# Side-chain requirements of a nanobody against an archaeal peptidylprolyl isomerase

The site on this archaeal peptidylprolyl isomerase mixes nonpolar side chains with charged residues and exposed loop backbone. A binder must cover the oily surface while replacing the hydrogen bonds that nearby polar groups would otherwise make with water.

Target sequence: MPMRIPGRYAHARHILVGSKSEAQAILNEITNARKPLRMFKKMARDYSKCPTAEKKGDLGEFHERQMDPAFSRQVWAQELESCDCFIKTRFGFHLIWVHSRDD

Starting nanobody: QVQLVESGGALVQPGGSLRLSCAASGFISRYSIMSWYRQAPGKEREWVAAIIIQNGYTSYEDSVKGRFTISRDDARNTVYLQMNSLKPEDTAVYYCARQATILASSYDYWGQGTQVTVSS

Predicted structure:
């Protein structure tokens, strides 16, 4: 049985791509879509370089310290149920969709 | 359970080339990320390169881009680091590491390291 470690948890999705231009193109598709979450899931499935592409970018629930620090900072900073930016890590560029988080 | 063993470290002259190998014993899932790190004397361990096993996606630290190439041989359960145009600054112990997800803040398996020395 998993134990809840003290701290904050979130549920989010992400898309990893190799270039800033790819990330911007995907961001434009999401922000212009009638159903942004549906488009985010499609873009993750079709274009993400991360194995989570098979789950439409779904990372499941994670603890704030389990993830790359820059990724976690963005997860706790951005608006829930939206995507209006992307961030850089050493792997490339990430678009993030936060479903829920502890505050 | 996975064990990682690096090999191929040597003394080479500046401008030379060297290929490091990281042999894995045990199962490496297609979702794994394999990375090379290095640690010079008195310095913190630094990331060098990574490869996502599923699709071969690679990423490199800026100072090695164009000189180093990470690759894999799934049949041999082995990851390589081809190092070209070596510089004295590349002198370090090189470590192979396995990471369960690309975003994880920690690695769950590390090798013992192999020494690379670039000196005239």
């Amino acid at each position: 049985m998993p134990m809840r470690i003290p701290g904050r948890y979130a549920h989010a999705r992400h898309i990893l791509v190799g270039s800033k231009s790819e990330a911007q193109a995907i961001l434009n598709e999401i922000t212009n879509a009638r159903k942004p979450l549906r488009m985010f899931k499609k873009m993750a499935r079709d274009y993400s370089k991360c194995p989570t592409a098979e789950k439409k970018g779904d990372l499941g629930e994670f603890h704030e310290r389990q993830m790359d620090p820059a990724f976690s900072r963005q997860v706790w900073a951005q608006e829930l149920e939206s995507c209006d930016c992307f961030i850089k890590t050493r792997f490339g560029f990430h678009l993030i969709w936060v479903h829920s988080r502890d505050d | 359970q996975v064990q990682l063993v690096e090999s191929g470290g040597a003394l080479v002259q500046p401008g030379g080339s060297l290929r490091l190998s990281c042999a894995a014993s045990g199962f490496i899932s297609r979702y794994s990320i394999m990375s090379w790190y290095r640690q010079a004397p008195g310095k913190e361990r630094e990331w060098v390169a990574a490869i996502i096993i599923q699709n071969g996606y690679t990423s490199y630290e800026d100072s090695v881009k164009g000189r180093f190439t990470i690759s894999r041989d799934d049949a041999r359960n082995t990851v390589y680091l081809q190092m070209n145009s070596l510089k004295p600054e590349d002198t370090a112990v090189y470590y192979c590491a396995r990471q369960a997800t690309i975003l994880a803040s920690s690695y769950d398996y590390w090798g013992q390291g192999t020494q690379v020395t670039v000196s005239s």

All structures and binding outcomes here are computed predictions from a model of each variant's interface, not measurements. Each design mutates the best nanobody so far, called the working design, and is compared with it.

## 1. I33->V + S59->Y

Binder I33 grazes target F91, while S59 rests against that ring and hydrogen-bonds to the backbone of target R90. The pair is expected to reduce affinity. The model cannot place this variant reliably; tyrosine may be too large for the serine's niche.

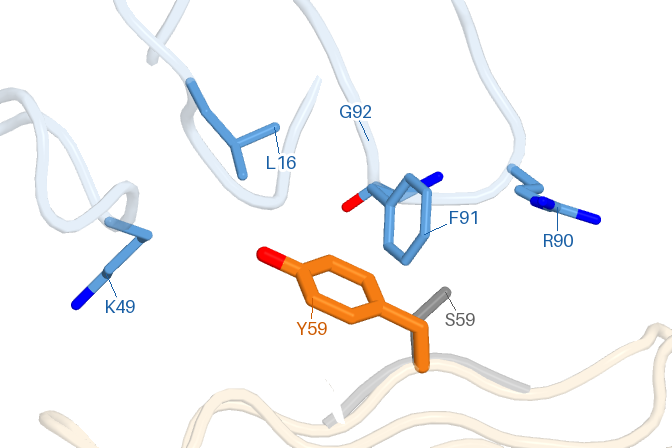
S59->Y overlaid on the earlier pose, with the old side chain gray, the new one orange and target residues, including R90 and F91, blue. Throughout, dashed lines are the polar contacts of just the one model drawn; some don't hold up in repeat predictions, and the text doesn't count them.

## 2. Y57->K + Y107->I

In CDR2, Y57 lies against target G18 and K49 and hydrogen-bonds to the F91 backbone; in CDR3, Y107 brushes target R90. These mutations are computed to be unfavorable. No dependable pose emerges, but lysine would replace a ring with positive charge near target K49.

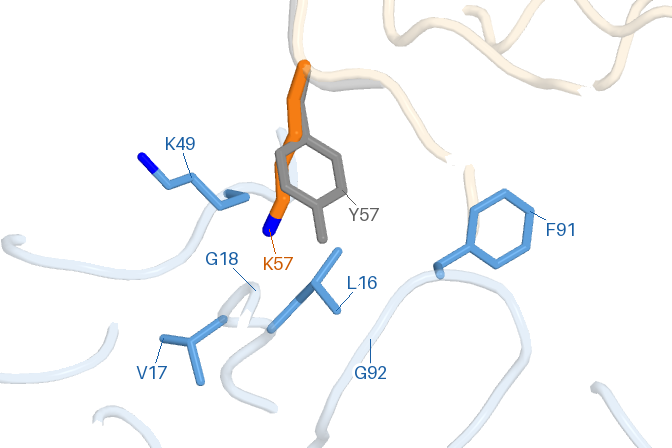
Y57->K overlaid on the earlier pose, beside target G18, K49 and F91.

## 3. A50->F + S59->F

Binder A50 just reaches target F91, which S59 also contacts. By the model, this variant is less likely to bind. Its placement is uncertain, though two added rings could crowd F91, and phenylalanine lacks serine's hydroxyl.

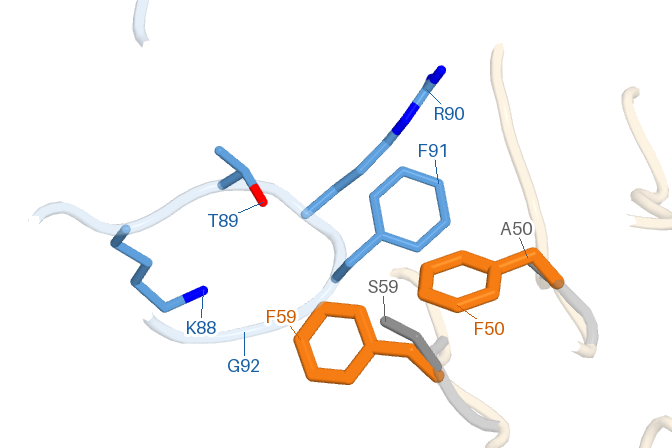
A50->F + S59->F overlaid on the earlier pose, near target R90 and F91.

## 4. Y31->D + Y107->L

In CDR1, Y31 covers target P51 and hydrogen-bonds to E54, whereas binder Y107 hardly meets target R90. The combination is expected to enhance affinity greatly and becomes the working design. The pose shifts, leaving D31 skimming P51 and L107 without a steady partner. These contacts do not explain the gain, which may reflect better seating overall.

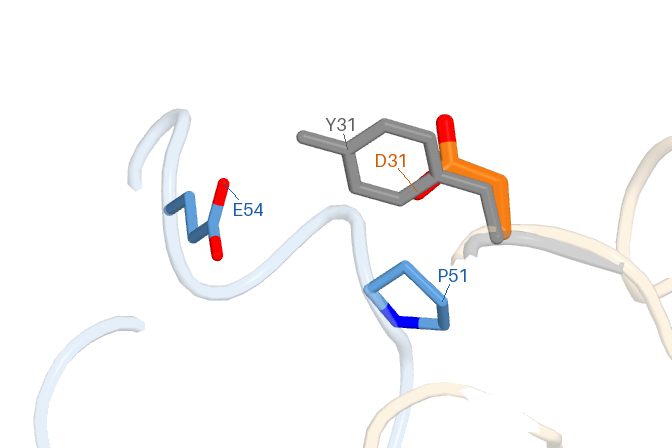
Y31->D beside target P51 and E54.

## 5. I102->P + L107->Y

In CDR3, I102 sits against target C50 and F91, and L107 has no consistent contact. Predicted affinity is essentially unchanged, so the working design stays. P102 retains only C50, while Y107 hydrogen-bonds to target R90; loss and gain may cancel.

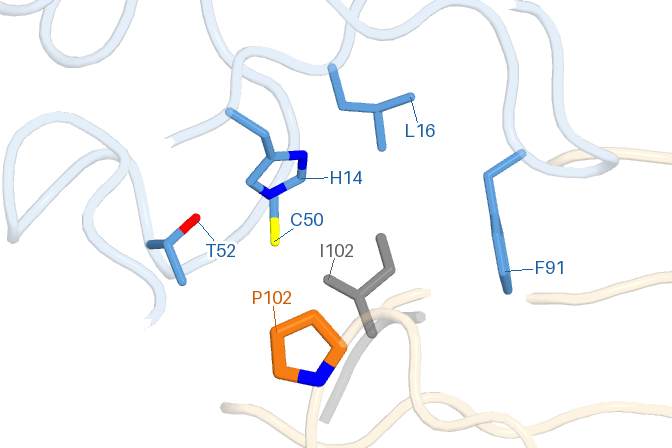
I102->P near target L16, C50 and F91.

## 6. I33->V + T101->H

Binder I33 now presses on target F91, while T101 in CDR3 lacks a steady partner. This pair is computed to be favorable and is carried forward. V33 keeps F91, and H101 reaches target M67. Binder I102 and S105 gain packing with target L16 and Q66, respectively, although Y57 leaves target G18. Broader CDR3 coverage plausibly helps, but neither mutation can be credited alone.

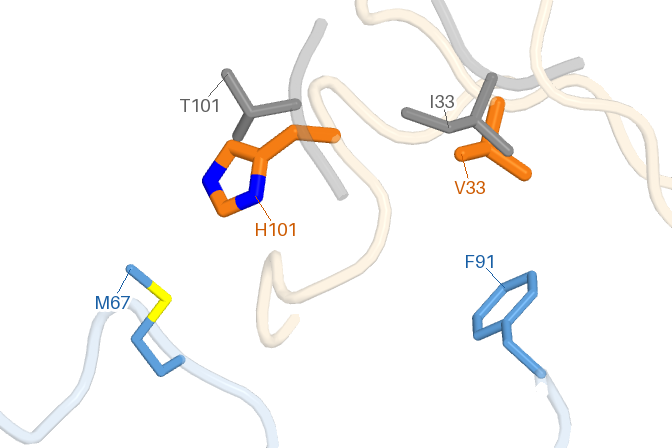
I33->V + T101->H with target M67 and F91.

## 7. D31->F + S105->Q

Binder D31 skims target P51. In CDR3, S105 hydrogen-bonds to the backbone of target R65 and Q66 and nestles against Q66 and M67. The model makes this design less likely to bind. F31 covers P51 and Q105 reaches target P69, but serine's side-chain hydrogen bonds vanish, perhaps because glutamine is too long.

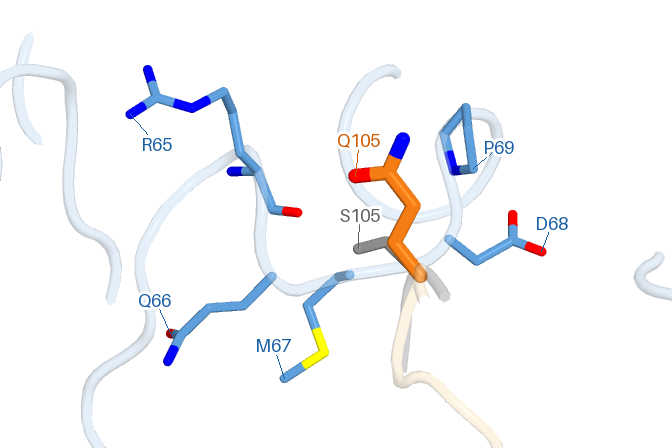
S105->Q along target R65 through P69.

## 8. V33->L + S59->E

Binder V33 and S59 both contact target F91, with S59 also bonding to the R90 backbone. A large reduction in affinity is expected. No reliable pose results. Despite the nearby arginine, glutamate may fit poorly where a small hydroxyl meets backbone, and leucine may add crowding.

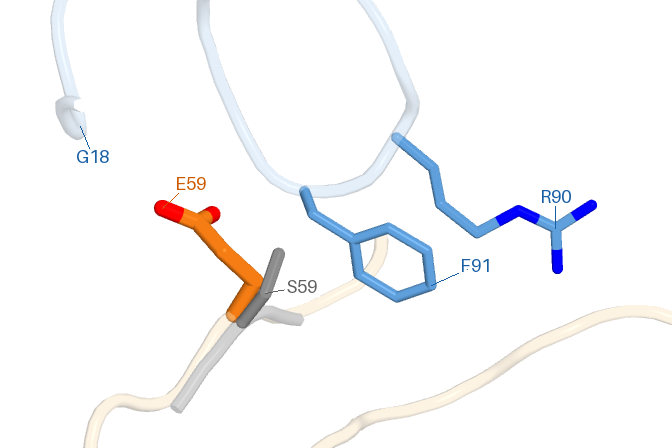
S59->E near target G18, R90 and F91.

## 9. I52->V + Y57->V

In CDR2, I52 touches target P51, while Y57 spans target L16 and K49 and bonds to the F91 backbone. The computed effect is unfavorable. V52 preserves its contact, but V57 scarcely reaches K49, suggesting that tyrosine's length and hydroxyl are missed.

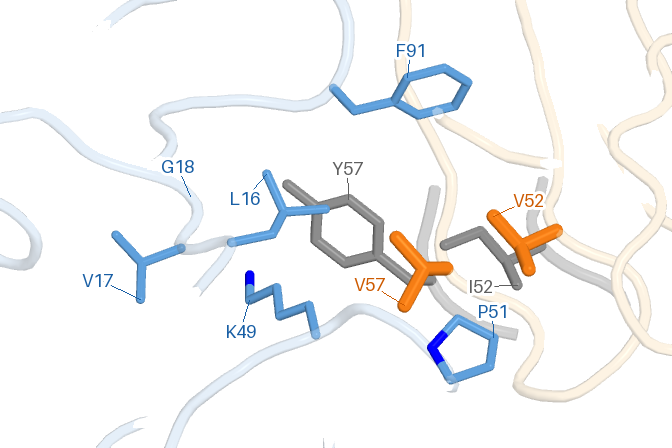
I52->V + Y57->V with target L16, K49, P51 and F91.

## 10. A50->L + S105->T

Binder A50 abuts target F91, and S105 bonds to the backbone of target R65 and Q66. Together the mutations are expected to reduce affinity. L50 adds contact with target R90, but T105 loses the side-chain bond to Q66. Elsewhere, packing on F91 grows while CDR3 gives up contacts with target H14, L16 and M67, so the extra bulk may unseat that loop.

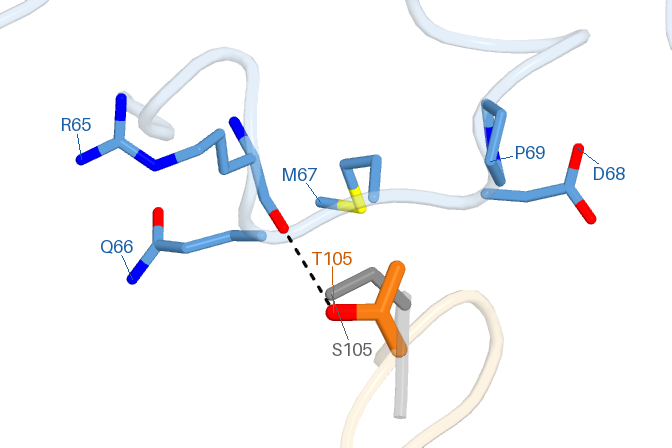
S105->T beside target R65, Q66 and M67.

## 11. S59->G + L103->F

Binder S59 bonds to the target R90 backbone. In CDR3, L103 sits among target H14, L59, M67, F71 and H94, with a main-chain hydrogen bond to D68. This variant is far less likely to bind, by the model. F103 keeps leucine's partners, whereas G59 loses its bond, and binder I102 and S105 shed contacts. The missing hydroxyl is a plausible cause, though strain from phenylalanine remains possible.

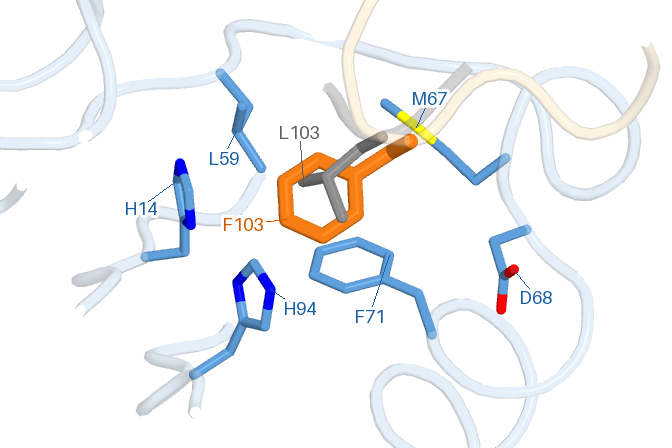
L103->F among target H14, L59, M67, F71 and H94.

## 12. A50->V + Q54->F

Binder A50 meets target F91, while Q54 in CDR2 touches target P51 and hydrogen-bonds to target E54. The pair is computed to be strongly unfavorable. Packing persists at both positions, but F54 lies against the glutamate without a hydrogen bond, probably shielding its charge from water without compensation. Valine's bulk may also contribute.

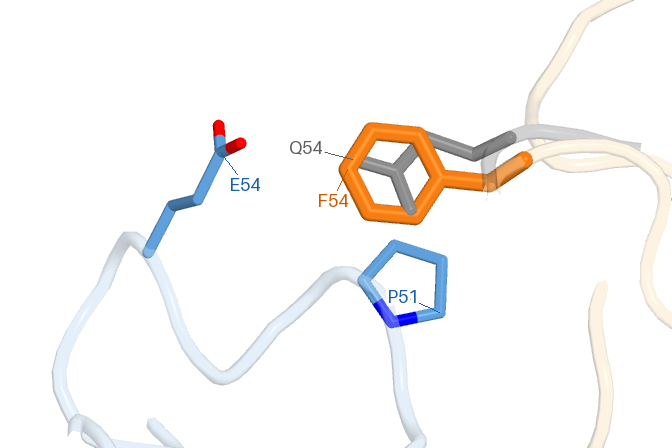
Q54->F with target P51 and E54.

## 13. D31->S + Y57->L

Binder D31 lightly touches target P51; Y57 contacts target L16, K49 and the F91 backbone. These mutations are expected to reduce affinity sharply. S31 has no stable partner, and L57 meets K49 and F91 without the hydrogen bond. As in design 9, an aliphatic side chain seems a poor substitute for tyrosine.

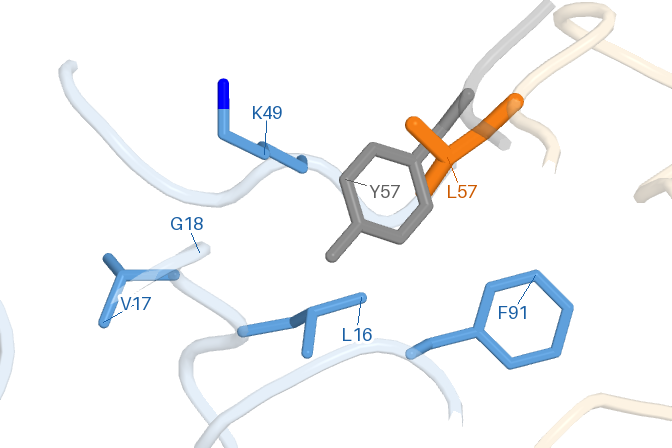
Y57->L near target L16, K49 and F91.

## 14. I52->V + I102->P

Binder I52 rests on target P51, and I102 on target L16, C50 and F91. By the model, this variant is more likely to bind, and it becomes the working design. Both positions keep their partners. Binder D31 and Y57 gain packing with target P51 and G18, respectively, while L103 loses target M67. Proline may stiffen CDR3, but it brought no net gain in design 5, so any benefit appears to depend on context.

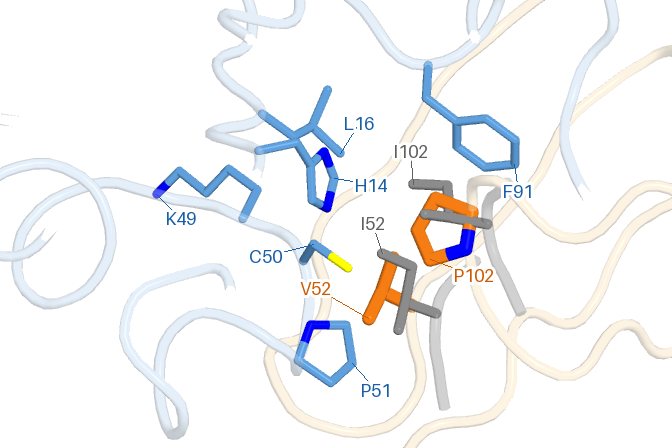
I52->V + I102->P with target L16, C50, P51 and F91.

## 15. P102->G + A104->S

Binder P102 covers target L16, C50 and F91, while A104 grazes target Q66. The change is computed to be highly unfavorable. The model finds no trustworthy pose; glycine would remove nonpolar surface and probably loosen the loop.

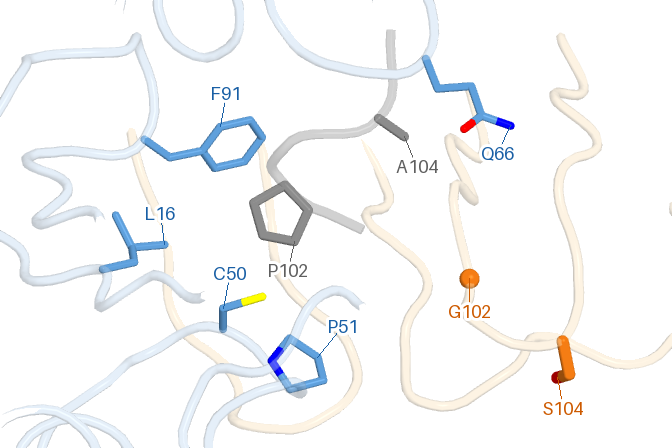
P102->G + A104->S overlaid on the earlier pose, near target L16, C50, Q66 and F91.

## 16. A104->H + S105->N

Binder A104 brushes target Q66, and S105 bonds to the backbone of target R65 and Q66. The pair is expected to reduce affinity substantially. Yet H104 gains a hydrogen bond to Q66 and N105 one to the target M67 backbone, while binder H101 trades M67 for target C50. The contacts offer no clear explanation.

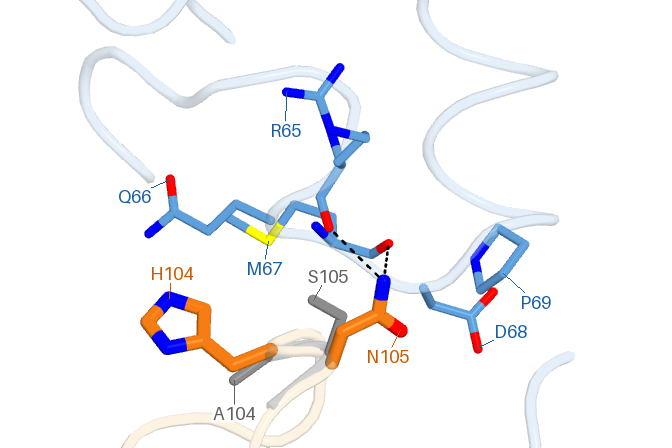
A104->H + S105->N along target R65 through P69.

## What the target asks of a binder

Design 14 is the best overall, carrying Y31->D + I33->V + I52->V + T101->H + I102->P + Y107->L. Its interface is confidently predicted, and by the model it is far more likely to bind than the starting nanobody.

Final sequence: QVQLVESGGALVQPGGSLRLSCAASGFISRDSVMSWYRQAPGKEREWVAAIVIQNGYTSYEDSVKGRFTISRDDARNTVYLQMNSLKPEDTAVYYCARQAHPLASSLDYWGQGTQVTVSS

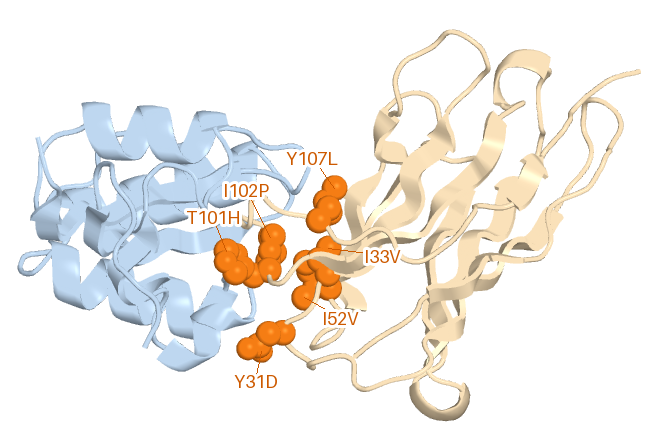
The final complex, with the target pale blue, the binder pale orange and side chains that differ from the start as orange spheres.

The predictions favor compact nonpolar side chains over the target's hydrophobic surface: binder V33, A50 and P102 around target F91, V52 on target P51, and L103 among target H14, L59, F71 and H94. Binder H101 covers target M67, and framework Y37 and W47 engage target R90.

They also favor closely fitted hydrogen-bonding groups. Binder Q54 pairs with target E54, while binder N55, Y57, S59 and S105 reach the target backbone. Aspartate at binder position 31 with leucine at 107 is preferred to tyrosine at both.

Because the mutations come in pairs, individual preferences remain inferences. On the binder, the predictions argue against enlarging A50 or S105, replacing Y57 or S59, placing phenylalanine at 54, or putting glycine at 102. Preserving small side chains and their backbone hydrogen bonds appears more useful here than adding bulk to gain contacts.